# Sequence changes in an antibody Fv modelled against a Nudix hydrolase domain-containing protein

Target, a Nudix hydrolase domain-containing protein: MQRMAYRVAGRLPSPLKRLIVRVHEAKFLVGVLGVVTDAEGRVLLFRHTYRPFAPWGLPSGLLKPNESPGDAIVREVREETGLTVEFVDILDVRSAARPRRLDVWLRCRALGGTVTPSPEVEDAAFFEFDSLPPLIVEQERFLRQHRSRLQS

Starting Fv, numbered sequentially along each chain: VH: QVQLVQSGAEVKKPGASVKVSCKASGYIFTYGPMNWVRQATGQGLEWMGGMNPKTGKTGYAQKFQGRVTMTTNTAISTAYMELSSLRSEDTAVYYCVRRSPLIVSISSGGNTIPWGQGTLVTVSS VL: QSVLTQPPSASGTPGQRVTISCSGSSSNIGRLGASWYQQLPGTAPKLLIYSNNFRPSGVPDRFSGSKSGTSASLAIGGLQSEDEADYYCAARDKSNSLKWVFGGGTRLTVL

Co-folded model of the target and the binder:
């Protein structure tokens, strides 16, 4: 049964095959999270207007079409704070079921700029690793797991 | 308003102890170590030690090991530095200070946390 | 003695560019960068530069910082009479997350 369906799909025109895949396969949003460090090894965190119990978190956003994950996080940080950062490398890729999301965790370095306000981010600051504010468990664990690499 | 406000000037005799307080306001007290730096008249800045109010961990400069104790009361956002066995060469202005990162953010215009105003401790007989 | 080495004095005339050096080691400036503080007479120090070249809000852009290897530099362009002050470099150290070290300070005179 499955082999017959695959053989029939293989003979279809490419536009129709792409439509079938889009209807049948799970779709994920692609999120990017930036672990941005300054030259002293401190971590950039954003304070979000909408989260009263754990307002601080890593810079993040959704990947846009025709954009690399590195370009996405550089854009998000500039849009939200005015800071210029550079993408260094990918730390990890993780998936989540609710919402269906693939998260790309990126290592970045702060290059310069003056922190400026935005509507979604009321504060941004660099924190020493030993003095991080409360974060959601996943982000706090991730930072602890990768601390030596982030400070090299 | 983000600030560090220190206790007032003190005059002490050799051999006594002094305890200087530093009350933080306008930010969350546990968001960085508190440091103590002193400066004798006409001299440079001298780091004495620091204390992380989140973890309770302390680190003292070797010169002050055994004579200095740094503590906090997080309920009132206040740091303390106690220096014992005072000598005349301990006469100085004592500052509390946050080094970096600066917890002051976009909503504060990106300003830094100012140093404490300083506490003059005079040790004389 | 200071862990970080600065020249004890510097001078310039209004409008000039002046630089102040700070020599450290691989365990401090080399690994973790430098910050700079200005101290006007009779006042507490004020942060000018952090993480080598970042300027806090409210610090004029004629103040700039850089790092090369284990040394840091503060540059003051368009020197003004109010820049007459003591300047200190500072750094953290990889050996202890609480450790903080200062240079001996540079007294800048505006002629």
């Amino acid at each position: 049964m499955q082999r017959m369906a695959y053989r029939v799909a293989g003979r279809l025109p490419s536009p129709l095959k792409r439509l079938i895949v889009r209807v049948h396969e799970a779709k994920f949003l692609v999120g990017v999270l930036g672990v941005v460090t300054d030259a002293e090894g401190r971590v950039l965190l954003f304070r979000h207007t909408y989260r009263p119990f754990a307002p601080w978190g890593l810079p993040s956003g959704l990947l846009k079409p025709n954009e690399s994950p590195g370009d996405a996080i550089v854009r998000e940080v500039r849009e939200e704070t005015g800071l210029t950062v550079e993408f260094v490398d990918i730390l990890d890729v993780r998936s989540a079921a609710r919402p269906r999301r693939l998260d790309v965790w990126l290592r970045c370095r702060a290059l310069g700029g003056t922190v400026t306000p935005s509507p979604e981010v009321e504060d941004a600051a660099f924190f020493e690793f030993d003095s991080l504010p409360p974060l959601i468990v996943e982000q706090e664990r991730f930072l602890r797991q990768h601390r030596s690499r982030l400070q090299s | 308003q983000v600030q560090l406000v220190q206790s007032g000037a003190e005059v002490k005799k050799p051999g006594a102890s002094v305890k200087v307080s530093c009350k933080a306001s306008g930010y969350i007290f546990t968001y960085g170590p508190m440091n103590w730096v002193r400066q004798a008249t006409g001299q440079g800045l001298e780091w004495m030690g620091g204390m992380n109010p989140k973890t309770g961990k302390t680190g003292y400069a070797q010169k002050f090991q055994g004579r200095v104790t740094m503590t906090t009361n997080t309920a009132i956002s206040t740091a303390y530095m106690e220096l014992s066995s005072l000598r005349s060469e301990d006469t100085a202005v004592y500052y509390c200070v946050r080094r970096s990162p600066l917890i002051v953010s976009i909503s504060s215009g990106g300003n830094t946390i100012p140093w404490g105003q300083g506490t003059l401790v005079t040790v004389s007989s | 003695q200071s862990v970080l080495t600065q020249p004890p004095s510097a001078s310039g005339t209004p409008g000039q560019r002046v630089t102040i050096s700070c020599s450290g080691s691989s365990s401090n400036i080399g690994r973790l960068g430098a910050s700079w503080y200005q101290q006007l007479p009779g006042t507490a120090p004020k942060l000018l530069i952090y993480s080598n070249n970042f300027r806090p809000s409210g610090v004029p852009d004629r103040f700039s910082g850089s790092k090369s290897g284990t040394s840091a530099s503060l540059a003051i362009g368009g020197l003004q009479s109010e820049d007459e002050a003591d300047y200190y470099c500072a750094a953290r150290d990889k050996s202890n997350s609480l450790k903080w070290v200062f240079g001996g300070g540079t007294r800048l005179t505006v002629l």

All structures and binding changes described here are computed predictions, not measurements.

## 1. Light-chain L32K and S51R

Light-chain L32 rests against target E40, while light-chain S51 hydrogen-bonds to target D38, R42 and E40. The predicted affinity of this mutant is severely compromised, and the starting design remains the baseline. No reliable pose emerges, so contacts cannot explain the loss.

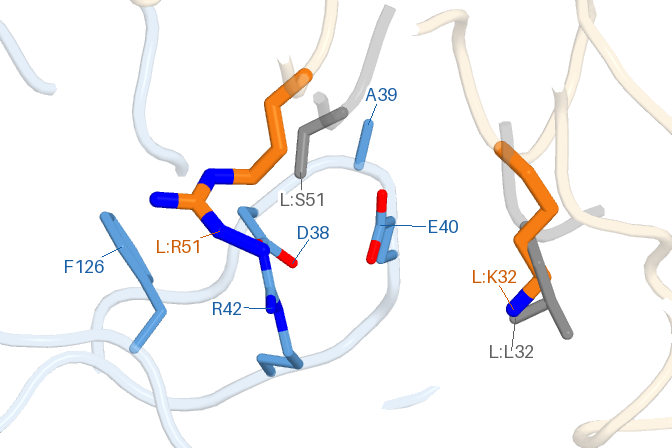
Light-chain S51R and L32K near target D38, E40 and R42, with old side chains gray, new ones orange and target residues blue. In every panel, a dashed line is a polar contact in that particular model; only those that persist from model to model count as bonds in the text.

## 2. Light-chain R31Y and S51K

Light-chain R31 only grazes target A39 and Q151, and the hydrogen-bonding serine now becomes lysine. Per the model, the pair probably impairs recognition greatly, and it is discarded. Again there is no reliable pose; position 51 may lack room for a long side chain.

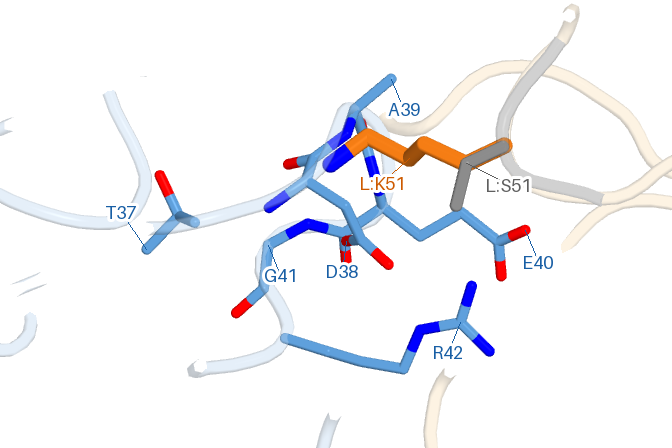
Light-chain S51K, overlaid on the baseline pose, near target D38, E40 and R42.

## 3. Heavy-chain I28T and I106R; light-chain L32Y and W100E

Heavy-chain I106 contacts target P117 and light-chain L32 contacts target E40; the other two lack steady partners. The computed binding call is a gain, making this mutant the baseline.

The arginine lies against target E122 and bonds to it backbone to backbone, while the tyrosine retains the E40 contact. Arginine plausibly suits this acidic stretch, although its contribution is not isolated.

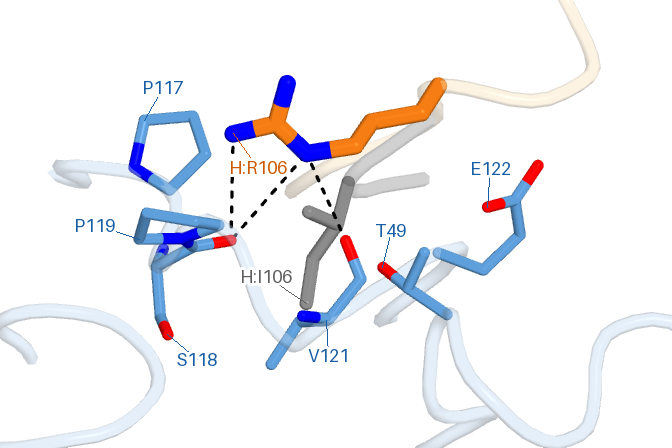
Heavy-chain I106R near target P117 and E122, with the old binder overlaid on the new pose.

## 4. Heavy-chain R106I, S108G and T112P; light-chain Y32F

Of these residues, only heavy-chain R106 and light-chain Y32 steadily touch the target, at E122 and E40 respectively. Predicted affinity is compromised, and the baseline stands.

Phenylalanine still meets E40. Isoleucine touches target P117 and E122 but lacks the backbone bond, one possible cause of the decline.

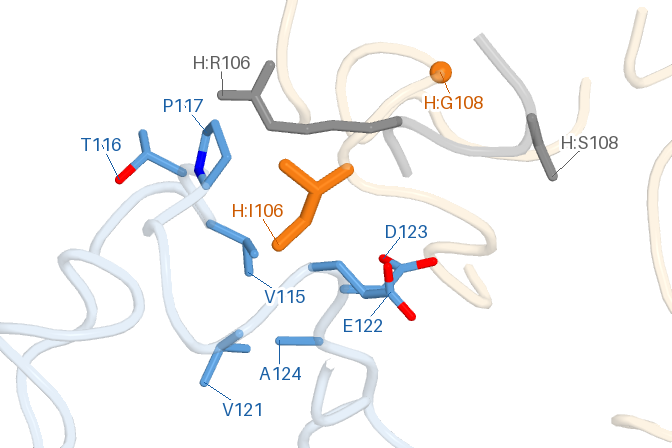
Heavy-chain R106I and S108G near target P117, E122 and D123, with the old binder overlaid on the new pose.

## 5. Heavy-chain L102K and I113D

Heavy-chain L102 brushes target A124 and A125; heavy-chain I113 has no steady contact. Per the model, these changes probably enhance recognition, and both are carried forward.

The lysine lies against target R42 and F126, forming a backbone-to-backbone bond with F126, and heavy-chain V104 gains contact with target L83 and F126. Closer pairing with this target strand may outweigh both the like charge beside R42 and a lost salt bridge between heavy-chain R99 and target E128.

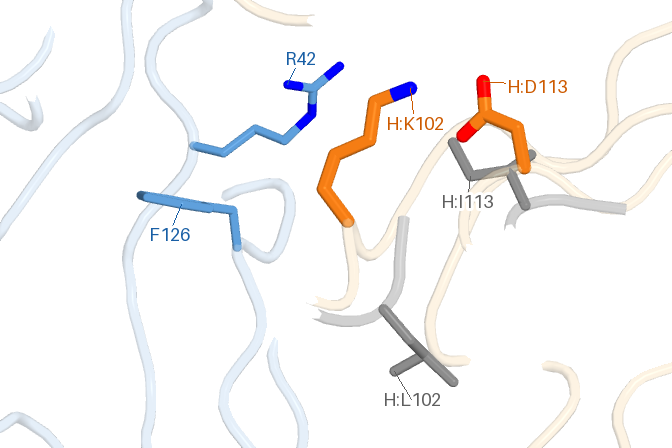
Heavy-chain L102K and I113D with target R42 and F126, the old binder overlaid on the new pose.

## 6. Heavy-chain K102A, R106I and N111S; light-chain Y32L

Heavy-chain K102 engages target R42 and F126, heavy-chain R106 now forms a salt bridge with target D123, and light-chain Y32 meets target E40. The asparagine has no steady partner. The computed binding call is a loss, leaving the baseline unchanged.

Alanine and leucine make only glancing contacts, and isoleucine moves to target T116 and P117. Losing the F126 backbone bond and the salt bridge probably contributes.

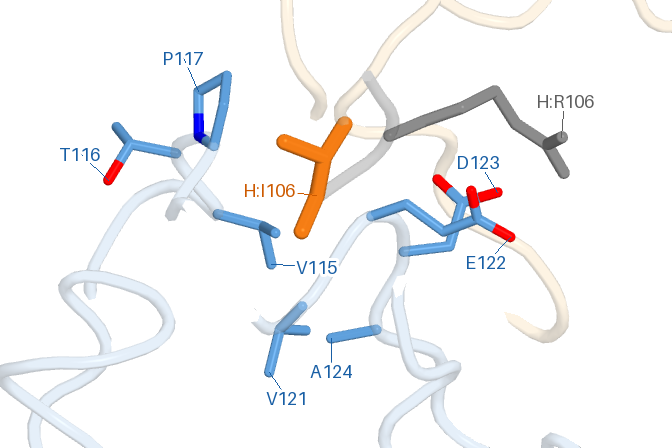
Heavy-chain R106I near target T116, P117 and D123.

## 7. Heavy-chain G32R; light-chain F54Y

The glycine skims target S131, while the phenylalanine sits among target L83, A110, L111, G112 and F126. Predicted affinity is severely compromised, and neither change is kept. Without a dependable pose the cause is unclear: arginine may crowd the loop, or the hydroxyl may disfavor a largely nonpolar patch.

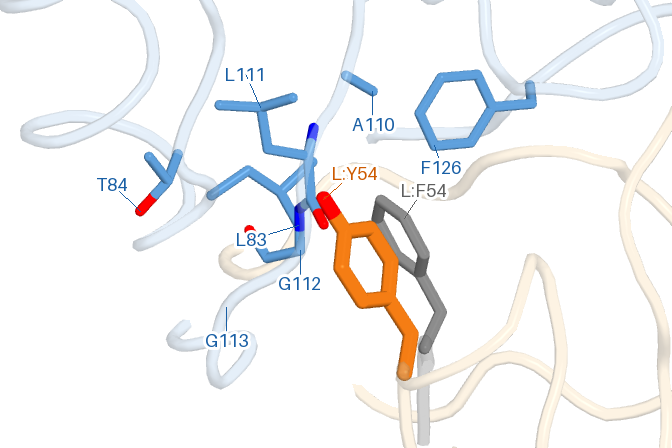
Light-chain F54Y, overlaid on the baseline pose, near target L83, L111 and F126.

## 8. Heavy-chain Y31F; light-chain S51R

The tyrosine rests on target F127, P133 and P134, and the serine hydrogen-bonds to target D38. Per the model, this pair probably impairs recognition greatly, so the baseline holds.

Arginine forms a salt bridge with D38, but phenylalanine loses P134, and heavy-chain S100 loses its bonds to target R42 and E128. Accommodating the arginine may cost more than the charge pair returns.

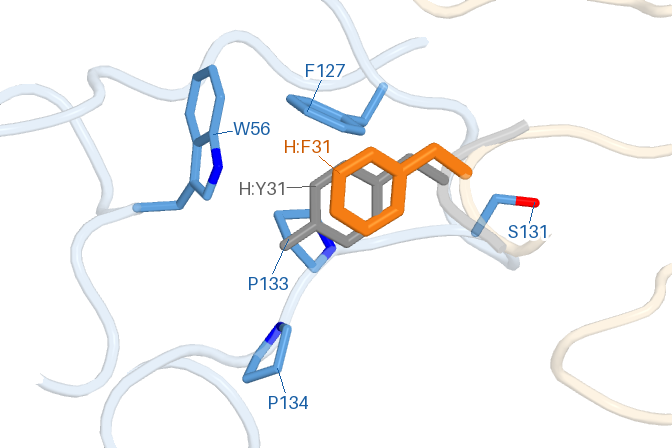
Heavy-chain Y31F near target F127, P133 and P134.

## 9. Heavy-chain Y31L, K54R and T55L; light-chain R92N

Heavy-chain Y31 covers the target's F127 patch, heavy-chain K54 bonds to the target L132 backbone, and the threonine grazes target D130. Light-chain R92 forms salt bridges with target E40 and E128. The computed binding call is a large loss, and the mutant is dropped. No reliable pose results, though removing both an aromatic ring and those salt bridges is plausibly costly.

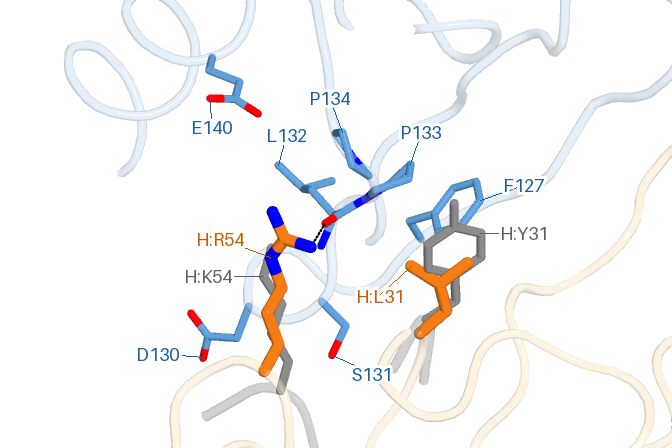
Heavy-chain Y31L and K54R near target F127, L132 and P133.

## 10. Heavy-chain S100G, K102I and S105Y; light-chain Y50W

Heavy-chain S100 hydrogen-bonds to target R42 and E128, while heavy-chain K102 and S105 pair with the target backbone at F126 and A124. Light-chain Y50, a framework residue, only brushes F126. Predicted affinity is improved, and all four changes enter the baseline.

Both backbone bonds persist. The new tyrosine spreads over target V115, P117, V121 and E122, tryptophan settles against F126, and isoleucine meets R42 without a like charge. Broader packing and less repulsion probably offset the contacts lost with glycine.

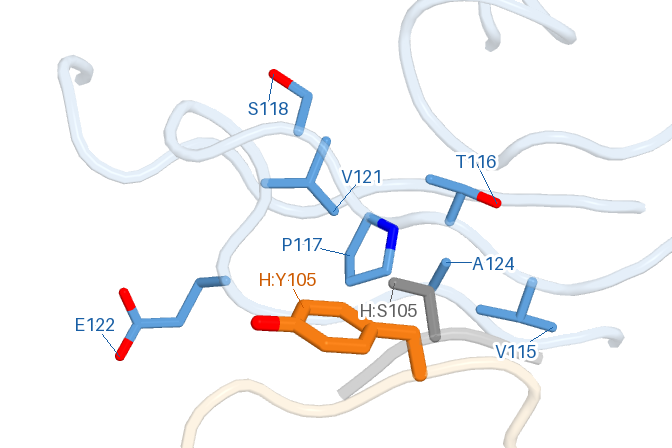
Heavy-chain S105Y near target V115, P117, V121 and E122.

## 11. Heavy-chain I102L and Y105D; light-chain Y32D and W50S

On the target, these residues contact, in order, R42, the V115 patch, E40 and F126. Per the model, the changes probably impair recognition greatly, and none is retained.

Leucine preserves the F126 backbone bond, and serine bonds to R42. Heavy-chain D105, however, loses the patch and approaches target D123, while light-chain D32 scarcely reaches E40. Lost aromatic packing and repulsion between acids are likely causes.

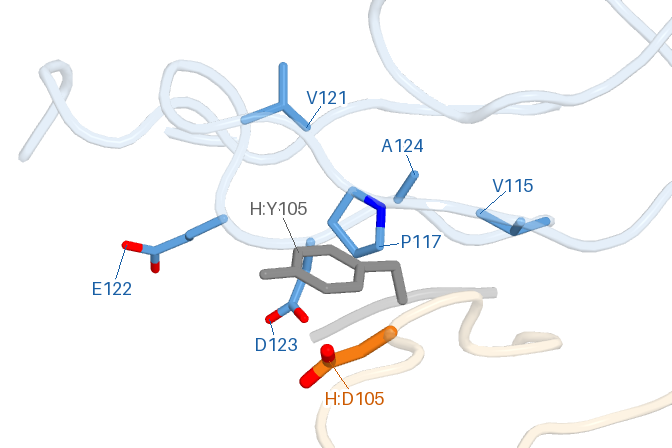
Heavy-chain Y105D near target V115, E122 and D123.

## 12. Heavy-chain Y31F and I103A; light-chain S35F and S51T

The tyrosine covers the target's F127 patch, and the isoleucine skims target A124 and A125. Light-chain S35 grazes target E40, while light-chain S51 now touches target D38 and bonds to the A39 backbone. The computed binding call is a large loss, and the baseline stays.

Heavy-chain F31 keeps the patch, alanine changes little, and light-chain F35 leans on E40. Threonine touches D38 and A39 without the hydrogen bond. These modest differences do not readily explain so large a drop.

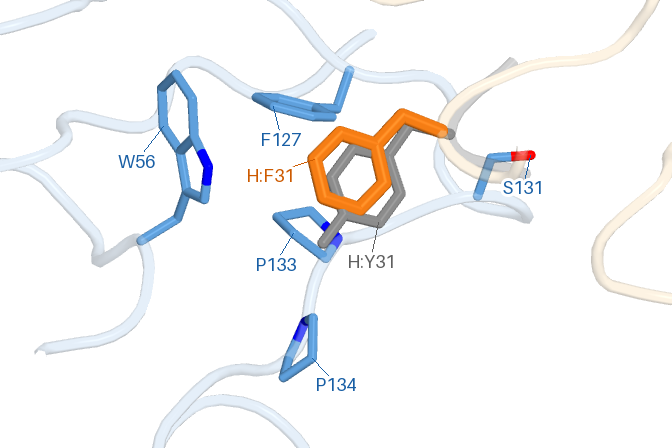
Heavy-chain Y31F beside target W56, F127, P133 and P134.

## 13. Heavy-chain Y31N and R99L; light-chain Y32E and S51K

Heavy-chain R99 bonds through its backbone to target R42 and touches target E128; the other three meet the target's F127 patch, E40 and D38, respectively. Predicted affinity is severely compromised, and the mutant is set aside. There is no dependable pose to explain this, although glutamate beside E40 could be repulsive.

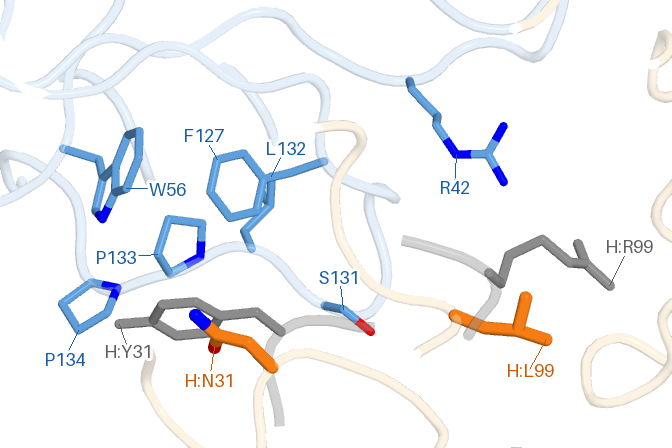
Heavy-chain Y31N and R99L with target R42, F127 and P133.

## 14. Heavy-chain Y31N, K54R and Y105R; light-chain W50Y

These residues engage, in order, the target's F127 patch, L132 backbone, V115 patch and F126. Per the model, the changes probably impair recognition greatly, and the baseline is kept.

Heavy-chain R105 bonds to the target E122 backbone but gives up the tyrosine's packing, and the other replacements only graze the surface. Thinner contact at several sites probably accounts for the loss.

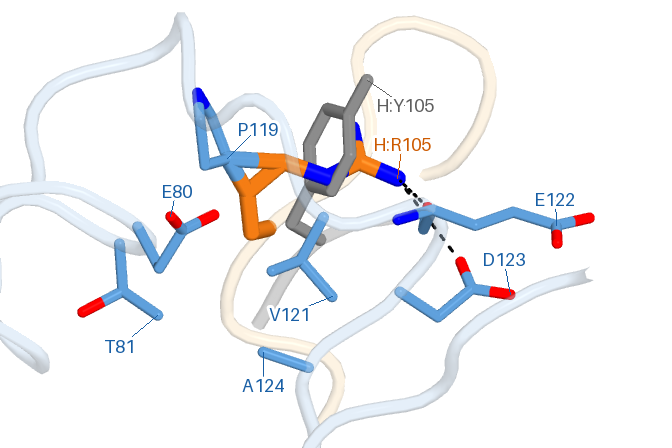
Heavy-chain Y105R near target V121, E122 and D123.

## What the predictions favor

The best design is mutant 10, which builds on mutants 3 and 5 and is predicted to bind far better than the start. It carries heavy-chain I28T, S100G, L102I, S105Y, I106R and I113D, with light-chain L32Y, Y50W and W100E.

Final sequence: VH: QVQLVQSGAEVKKPGASVKVSCKASGYTFTYGPMNWVRQATGQGLEWMGGMNPKTGKTGYAQKFQGRVTMTTNTAISTAYMELSSLRSEDTAVYYCVRRGPIIVYRSSGGNTDPWGQGTLVTVSS VL: QSVLTQPPSASGTPGQRVTISCSGSSSNIGRYGASWYQQLPGTAPKLLIWSNNFRPSGVPDRFSGSKSGTSASLAIGGLQSEDEADYYCAARDKSNSLKEVFGGGTRLTVL

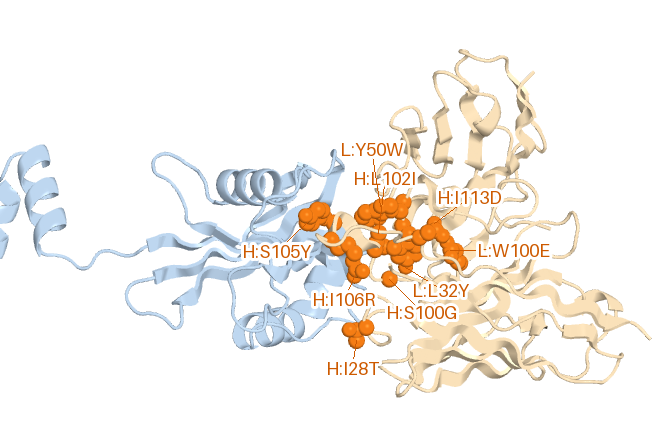
The final complex, with the target pale blue, the binder pale orange and side chains differing from the start as orange spheres.

Because every mutant combines changes, preferences at single positions are inferences. The predictions favor a heavy-chain CDR3 that pairs with the target backbone at E122, A124 and F126. Along that loop they favor a sizeable residue such as isoleucine at 102, valine at 104 and tyrosine at 105 for nonpolar packing, and arginine at 106 opposite target D123.

Around the loop, they favor aromatic rings at heavy-chain Y31 and light-chain Y32, W50 and F54, with heavy-chain K54 bonding to the target L132 backbone and light-chain R92 bridging target E40 and E128. They disfavor acids at heavy-chain 105 or light-chain 32, loss of those rings, and enlargement of light-chain S51, even when it creates a salt bridge.